Designing a minibinder against a plant MI domain

The binder covers a mostly helical surface on an MI domain-containing protein from flowering plants (Mesangiospermae). Methionine, valine, isoleucine and phenylalanine side chains form a greasy patch there, with charged residues around it. The binder, 93 residues long, lays two helices across this surface.

Target sequence: MNGKMAGIMFESVLSSLEDAVNDAPKAPEFLGRIFAKVVMEDMAPLRDIGRLLCEGGEEPGCLRESGLAADVLGNIFETIKLERGDTVLDEIRASSNLPLQDFRPLHPIKSKLDAFF

Starting binder sequence: MSIESIESFIKDVIELAIEIIAAYIKVKKDKDKKDKKKKKKKKKKKIKAAIKMIINFLKFLLNKLEKKPNPNSELIQAAIDTIKLLEKILKDN

A model of the two together, with the target as the first chain:
Amino acid sequence: MNGKMAGIMFESVLSSLEDAVNDAPKAPEFLGRIFAKVVMEDMAPLRDIGRLLCEGGEEPGCLRESGLAADVLGNIFETIKLERGDTVLDEIRASSNLPLQDFRPLHPIKSKLDAFF
Amino acid sequence: MSIESIESFIKDVIELAIEIIAAYIKVKKDKDKKDKKKKKKKKKKKIKAAIKMIINFLKFLLNKLEKKPNPNSELIQAAIDTIKLLEKILKDN
Repeated sequence: MNGKMAGIMFESVLSSLEDAVNDAPKAPEFLGRIFAKVVMEDMAPLRDIGRLLCEGGEEPGCLRESGLAADVLGNIFETIKLERGDTVLDEIRASSNLPLQDFRPLHPIKSKLDAFF
Repeated sequence: MSIESIESFIKDVIELAIEIIAAYIKVKKDKDKKDKKKKKKKKKKKIKAAIKMIINFLKFLLNKLEKKPNPNSELIQAAIDTIKLLEKILKDN
């Protein structure tokens, strides 16, 4: 299986995530851990995951406005930090060119991403 | 990919599957009002689409694990059981 198959799977999950979060509150945590492994195993670069989070959901921007994009991305960073350390995380973040401000929800909602600003 | 990495991957996908199954059960239990029936049907369709892709990913990971020596048999069985449950949900009306 290549990264294209994994991307299709994650688009489907992301499109349902906003509706499902009330009934599946741990889904962002598990999805973040899965995405982290995708990145750490070189199945897809973090930049591609960031694009999915920005463009995914029912419409582009939905996951950002709800705070779900920030939760998933924060769980990605936390997982990489725990498994590979701060140095590897910093290298992955630097190479991704992800502008973290683009993932911050418009309202002051706490998320796991807060620790990485 | 090492055996430990594949098995860790499978564990996380099983946990996501469990969360999605719980969400499906809650959607199915909601008492219908006519106004909400159309939204419930759309929500079930979206959850089933995610379930199909989770099944495919679990099967992909199991195929990779099968090629490794001495994989965790209990985890393999858990993944197989999870796939069977997910497939049962896909056949549910």

All structures and changes in binding described here come from computer prediction, and none was measured at the bench. Each candidate carries one or two mutations in the binder and is compared with the parent sequence, the best design up to that point.

1. What does E19Q, in the binder's first helix, do? Predicted affinity increases. Glu19 lies against target Ala24, Lys26 and Phe30 and hydrogen bonds to the backbone of Lys26. Glutamine keeps all this and adds packing and a backbone hydrogen bond with target Ala27. Its amide can both donate and accept hydrogen bonds, which probably suits this exposed backbone. E19Q joins the parent sequence.

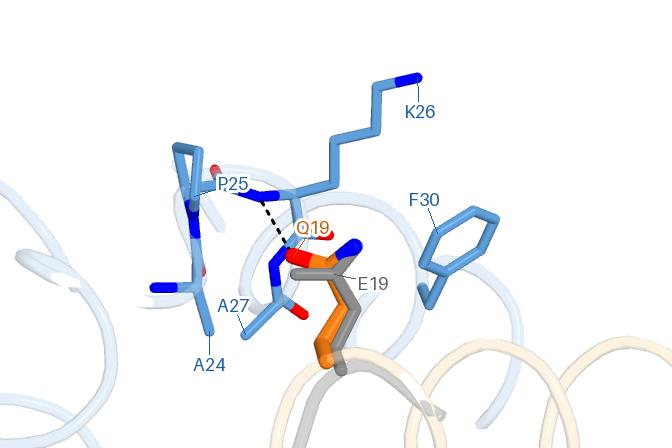
E19Q, with the old side chain in gray, the new one in orange, and target Ala24, Pro25, Lys26, Ala27 and Phe30 in blue. The close-ups each come from a single predicted structure, whose polar contacts are dashed; the text counts only contacts that most of the models share.

2. What happens with E15A, a turn earlier in the same helix? Predicted affinity is essentially unchanged. Alanine touches target Phe30 just as glutamate does, suggesting that the acidic end of the side chain contributes little. The parent sequence stays.

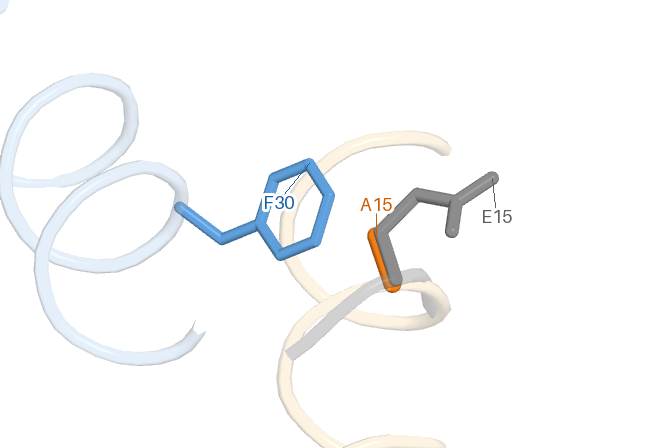
E15A beside target Phe30.

3. How does E15M fare at that position? Again, predicted affinity holds steady. Methionine offers a longer nonpolar side chain, but its partner is still target Phe30, and the extra greasy surface brings no evident benefit. It is not kept.

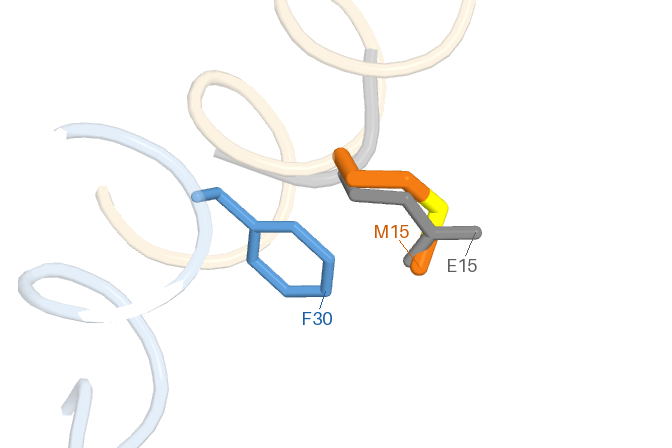
E15M beside target Phe30.

4. What is the effect of F9Y, early in the first helix? Predicted affinity decreases sharply. Binder Phe9 nestles against target Lys37, Val38 and Met43, whereas the tyrosine candidate cannot be placed on the target with confidence. The added hydroxyl may be crowded or lack a polar partner, though there is no reliable structure to confirm this. Phe9 remains.

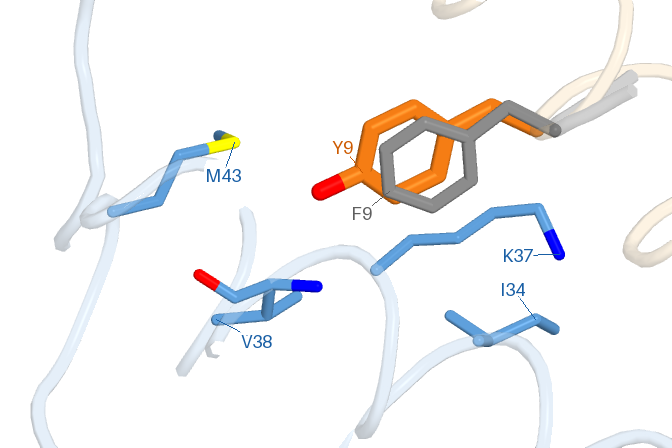
F9Y with target Ile34, Lys37, Val38 and Met43.

5. What follows from K46L, in the second helix? Predicted affinity decreases. Binder Lys46 forms salt bridges with target Asp19 and Glu58. Leucine rests against target Ser15, Ser16 and Glu58 but cannot pair with a charge, a trade that seems unfavorable in this parent sequence. The lysine stays.

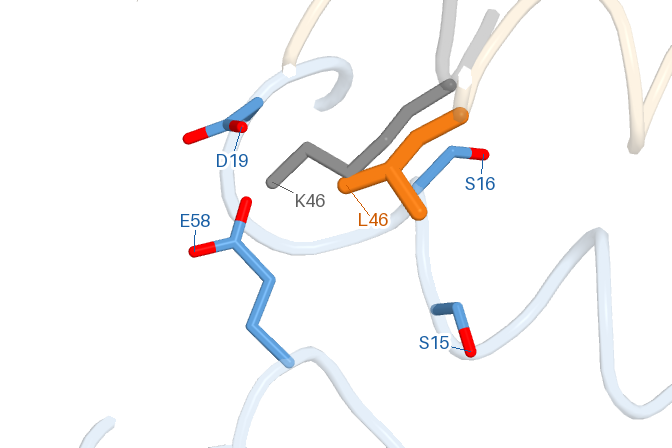
K46L with target Ser15, Ser16, Asp19 and Glu58.

6. How do F9Y and L16Y behave together in the first helix? There is a large decrease in predicted affinity, and no trustworthy binding arrangement emerges. Binder Leu16 normally meets target Ala27 and Ile34, a nonpolar setting like that of binder Phe9. Since F9Y alone has a similar effect, this candidate says little about L16Y. Both are dropped.

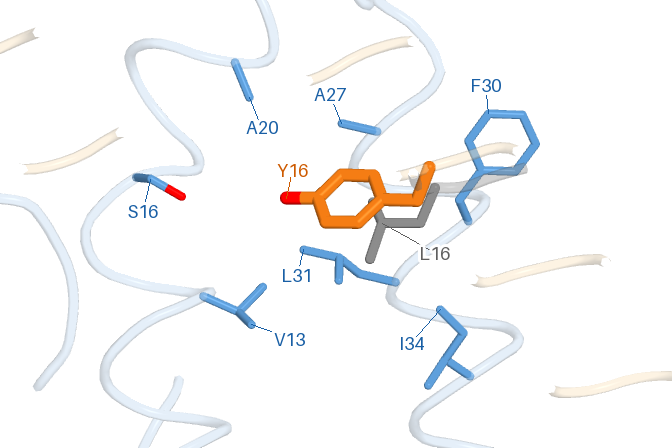
L16Y with target Val13, Ala27, Phe30, Leu31 and Ile34.

7. What comes of pairing I47F with F57Y in the second helix? Predicted affinity stays about level. Binder Ile47 only grazes target Ser16, while phenylalanine reaches Ser16, Asp19 and Ala20. At binder position 57, contact shifts from target Met9 and Phe10 to Met5, Ala6 and Met9. The new contacts bring no net gain, and the pair is set aside.

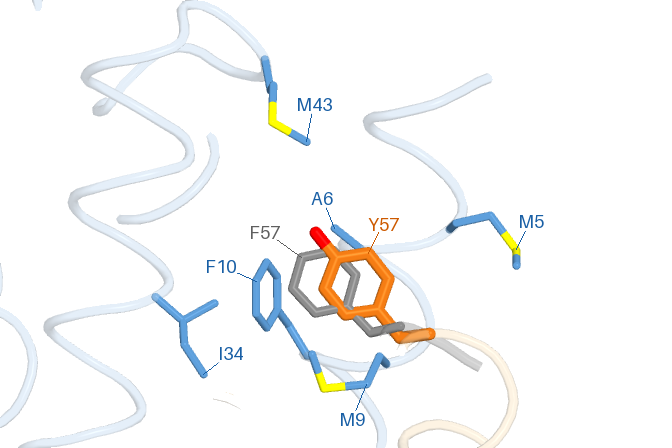
F57Y with target Met5, Ala6, Met9 and Phe10.

8. And if F57Y is paired with M53G, a turn away? Predicted affinity increases. Binder Met53 lies on target Ile8, Met9 and Ser12, but glycine merely brushes Met9. Tyr57 again meets target Met5, Ala6 and Met9. Elsewhere, binder Ser8, Ala23 and Lys46 gain contact with target Lys37, Asp23 and Ser16, respectively. Removing bulk may let the helices settle differently, but neither mutation is tested alone, so the credit belongs to the pair. Both enter the parent sequence.

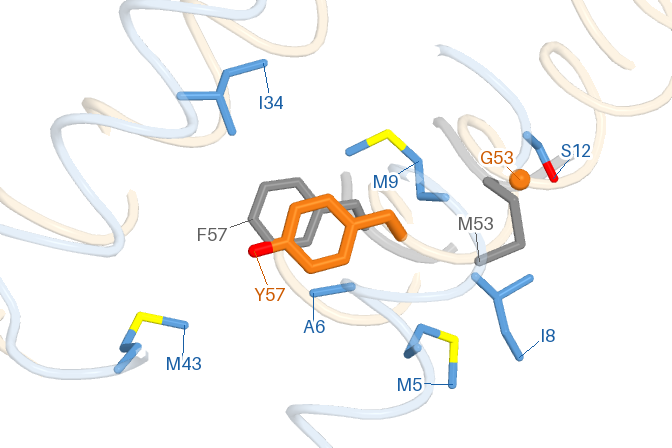
M53G and F57Y with target Met5, Ala6, Ile8, Met9 and Ser12.

9. What does F9L do in the first helix? Predicted affinity barely moves. Leucine keeps the contacts with target Ile34 and Lys37 but gives up Val38 and Met43, while binder Ser5 gains packing against target Glu41. Set beside F9Y, this suggests that the site needs a nonpolar side chain more than an aromatic ring. The parent sequence keeps Phe9.

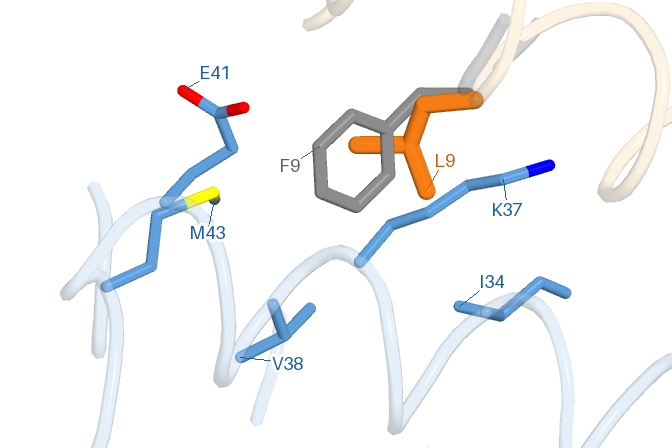
F9L with target Ile34, Lys37, Val38, Glu41 and Met43.

10. How does the second helix take K43R with I47F? Predicted affinity is much the same. Arginine still leans on target Asp19 but loses the lysine's hydrogen bond to its backbone. Binder Phe47 again spreads over target Ser16, Asp19 and Ala20. The mutations may offset each other or may each matter little, and neither is retained.

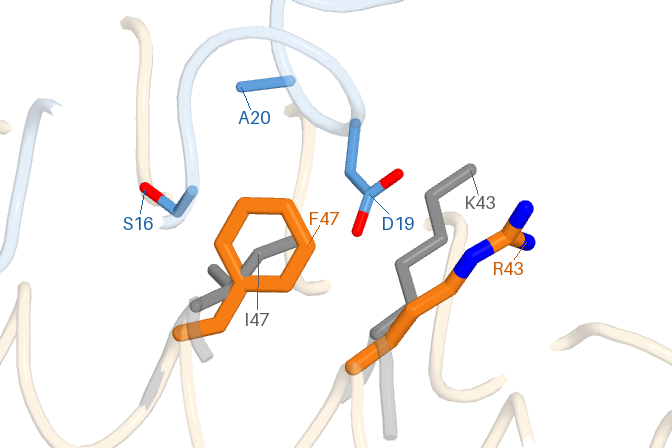
K43R and I47F with target Ser16, Asp19 and Ala20.

11. What about L16F, in the middle of the first helix? Predicted affinity decreases steeply. Phenylalanine keeps leucine's contacts with target Val13, Ala27 and Ile34 and adds Phe30 and Leu31. However, binder Phe9, Ala23 and Lys46 lose touch with target Ile34, Asp23 and Ser16, respectively. The ring is probably too bulky and disturbs the fit along the interface. Leu16 stays.

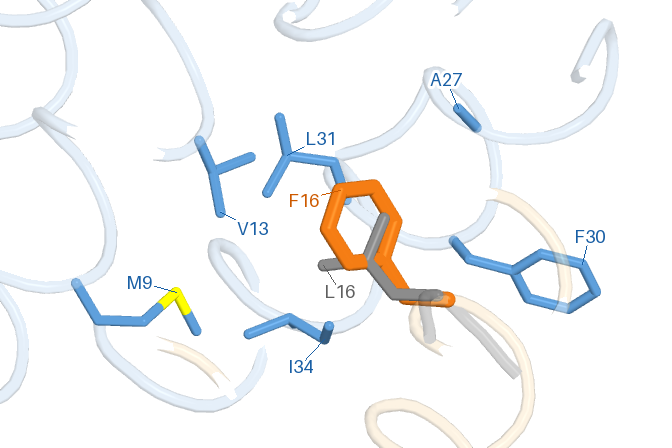
L16F with target Val13, Ala27, Phe30, Leu31 and Ile34.

12. What results from F9Y with A50L, one mutation in each helix? Predicted affinity decreases greatly, and the binder's placement becomes uncertain. Binder Ala50 normally sits against target Val13, where leucine might be cramped. Yet every candidate with F9Y behaves this way, so A50L cannot be judged. The pair is discarded.

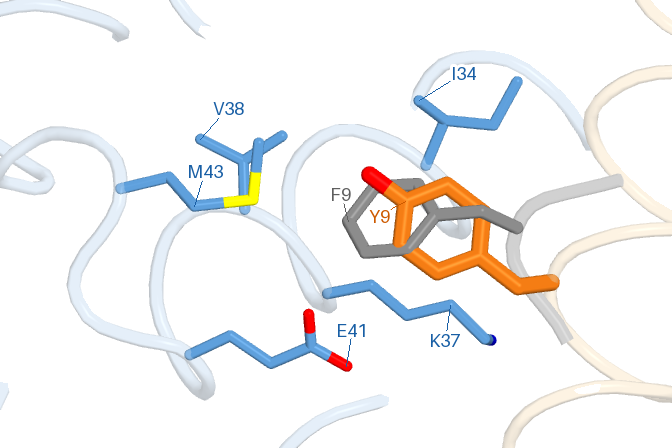
F9Y with target Ile34, Lys37, Val38, Glu41 and Met43.

13. What do the charge reversals E15R and K42E, in the first and second helices, do? They leave predicted affinity about where it was. Binder Arg15 still touches target Phe30 but brings its positive charge near target Arg33. Binder Lys42 only skims target Glu58, and glutamate there has no lasting target contact. Both positions seem peripheral, and the parent sequence stands.

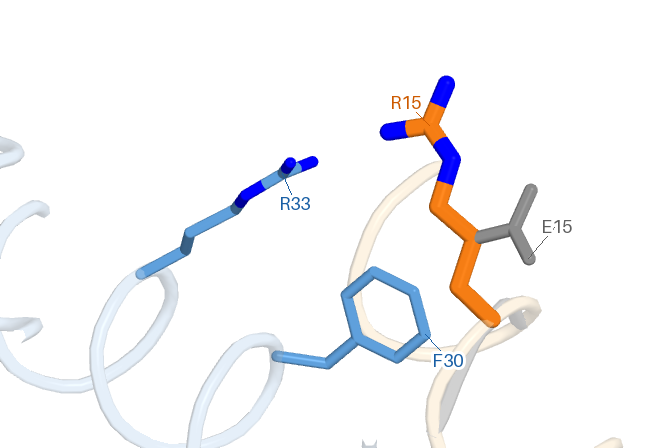
E15R with target Phe30 and Arg33.

14. How does Q19M fare in the first helix? A large decrease in predicted affinity follows. Methionine still lies against target Ala24, Lys26 and Phe30, but loses the packing on Ala27 and the backbone hydrogen bonds to Lys26 and Ala27. Farther off, binder Lys46 loses its salt bridge with target Asp19. Nonpolar packing apparently cannot replace the amide, so Gln19 is kept.

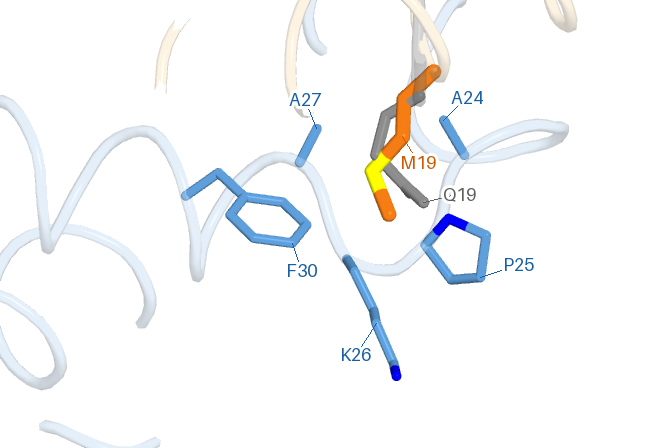
Q19M with target Ala24, Pro25, Lys26, Ala27 and Phe30.

15. What does E15R do by itself? Predicted affinity shows no real change. The contact with target Phe30 persists, and the nearby like charge of target Arg33 has no evident cost, perhaps because these flexible side chains can reach water. Glu15 remains in the binder.

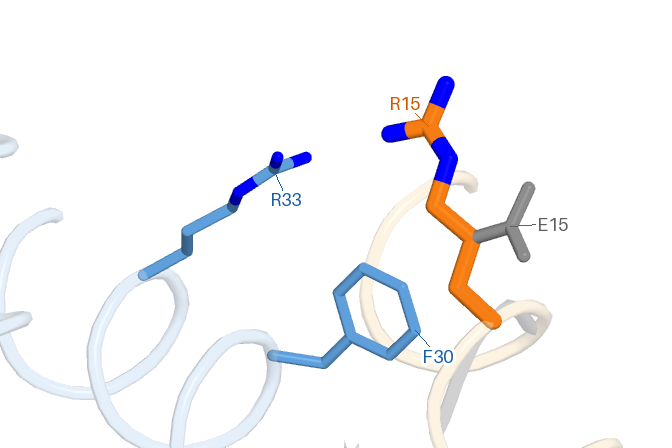
E15R beside target Phe30 and Arg33.

16. How does K46L behave in the present parent sequence? This time predicted affinity is roughly unchanged. The salt bridges to target Asp19 and Glu58 disappear again, while leucine touches target Ser16 and Glu58. The contacts do not explain the difference from candidate 5, but the lysine's value seems to depend on the rest of the binder. Lys46 is retained.

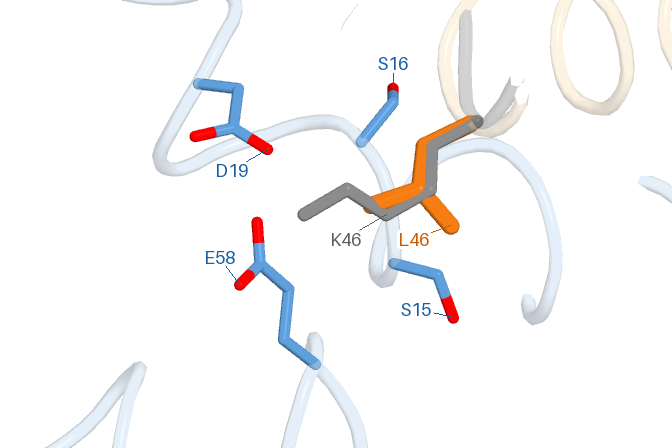
K46L with target Ser15, Ser16, Asp19 and Glu58.

17. What is the effect of F60W, farther along the second helix? Predicted affinity stays similar. Binder Phe60 rests on target Asn2 and Met5. Tryptophan, whose ring has a hydrogen bond donor, bonds to Asn2 but leaves Met5, which binder Asn56 now touches. The exchange appears even and is not adopted.

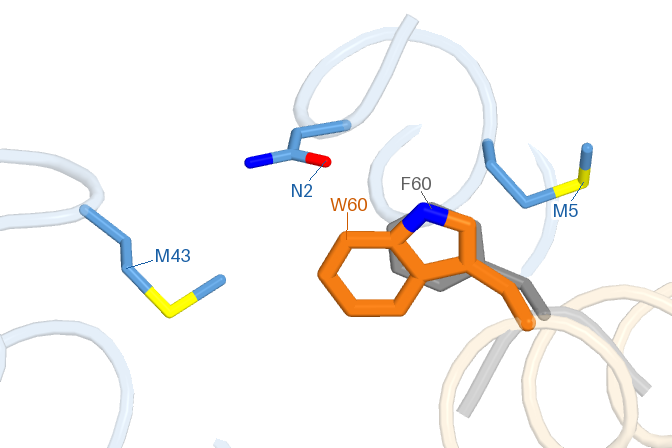
F60W with target Asn2, Met5 and Met43.

18. What happens with V13M in the first helix? Predicted affinity hardly shifts. Methionine keeps valine's contact with target Ile34 and extends to target Met9, while binder Ile54 loses its own contact with Met9. One side chain seems simply to take over from another, and the parent sequence is unchanged.

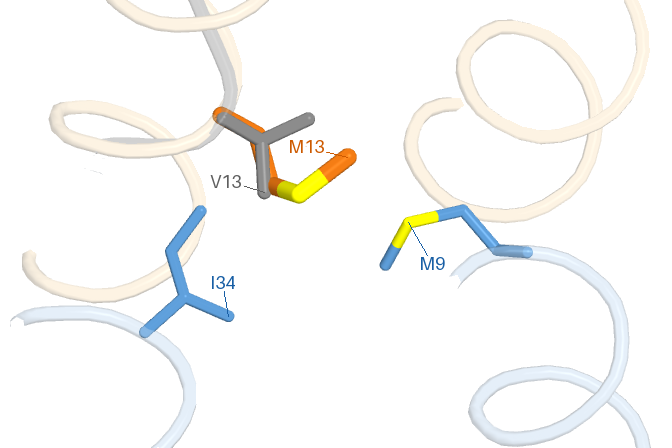
V13M with target Met9 and Ile34.

19. How does Q19D fare in the first helix? Predicted affinity decreases by a wide margin. Aspartate keeps the backbone hydrogen bonds to target Lys26 and Ala27 but no longer packs against Ala27, while binder Leu16 gains contact with target Phe30 and Leu31. Hydrogen bonds alone thus seem insufficient: the shorter side chain may alter the fit, and its charge may be costly to bury. Gln19 stays.

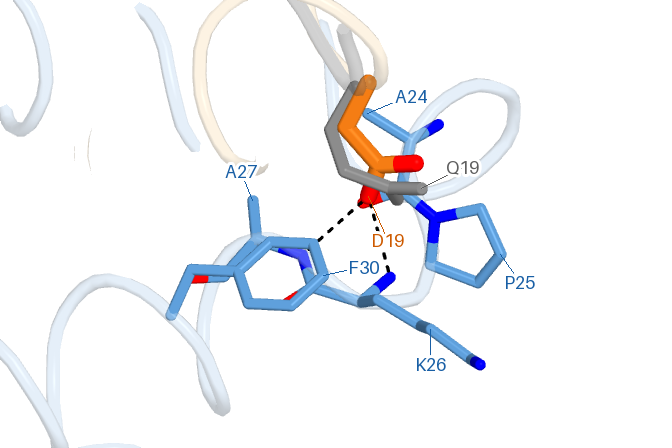
Q19D with target Ala24, Pro25, Lys26, Ala27 and Phe30.

The best design overall is candidate 8, carrying E19Q, M53G and F57Y. Its predicted affinity is far higher than that of the starting binder, and its interface is modelled with confidence.

Final binder sequence: MSIESIESFIKDVIELAIQIIAAYIKVKKDKDKKDKKKKKKKKKKKIKAAIKGIINYLKFLLNKLEKKPNPNSELIQAAIDTIKLLEKILKDN

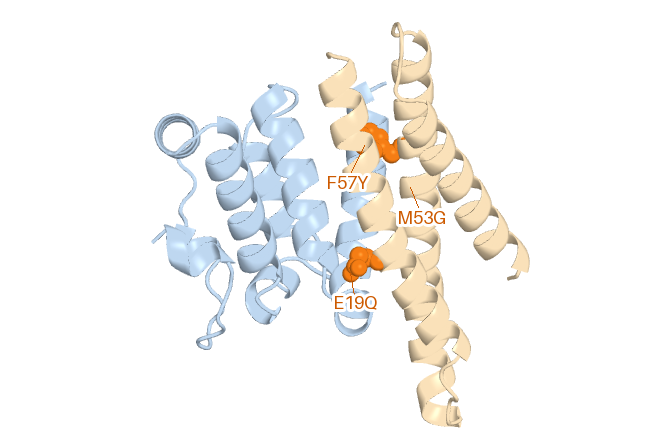
The final complex, with the target in pale blue, the binder in pale orange and the side chains that differ from the start as orange spheres.

So what does this target want from a binder? The predictions point most clearly to binder positions 9, 16 and 19. They favor a nonpolar side chain, phenylalanine or leucine, at 9 against target Ile34 and Lys37, and leucine at 16 against target Val13, Ala27 and Ile34. At 19 they favor glutamine, the only residue tried that combines backbone hydrogen bonds with packing on target Ala27. They argue strongly against tyrosine at 9, phenylalanine at 16, and methionine or aspartate at 19.

On the second helix, the predictions favor Gly53 and Tyr57 as a pair, with the tyrosine lying on target Met5, Ala6 and Met9. Lysine is the safer choice at binder position 46, facing target Asp19 and Glu58, although its advantage varies with the parent sequence. Binder position 15 accepts small, nonpolar or charged side chains, and positions 13 and 60 tolerate the larger ones tried without gain. Throughout, added contacts alone are a poor guide to predicted affinity, and the predictions favor side chains whose size and polarity match the site.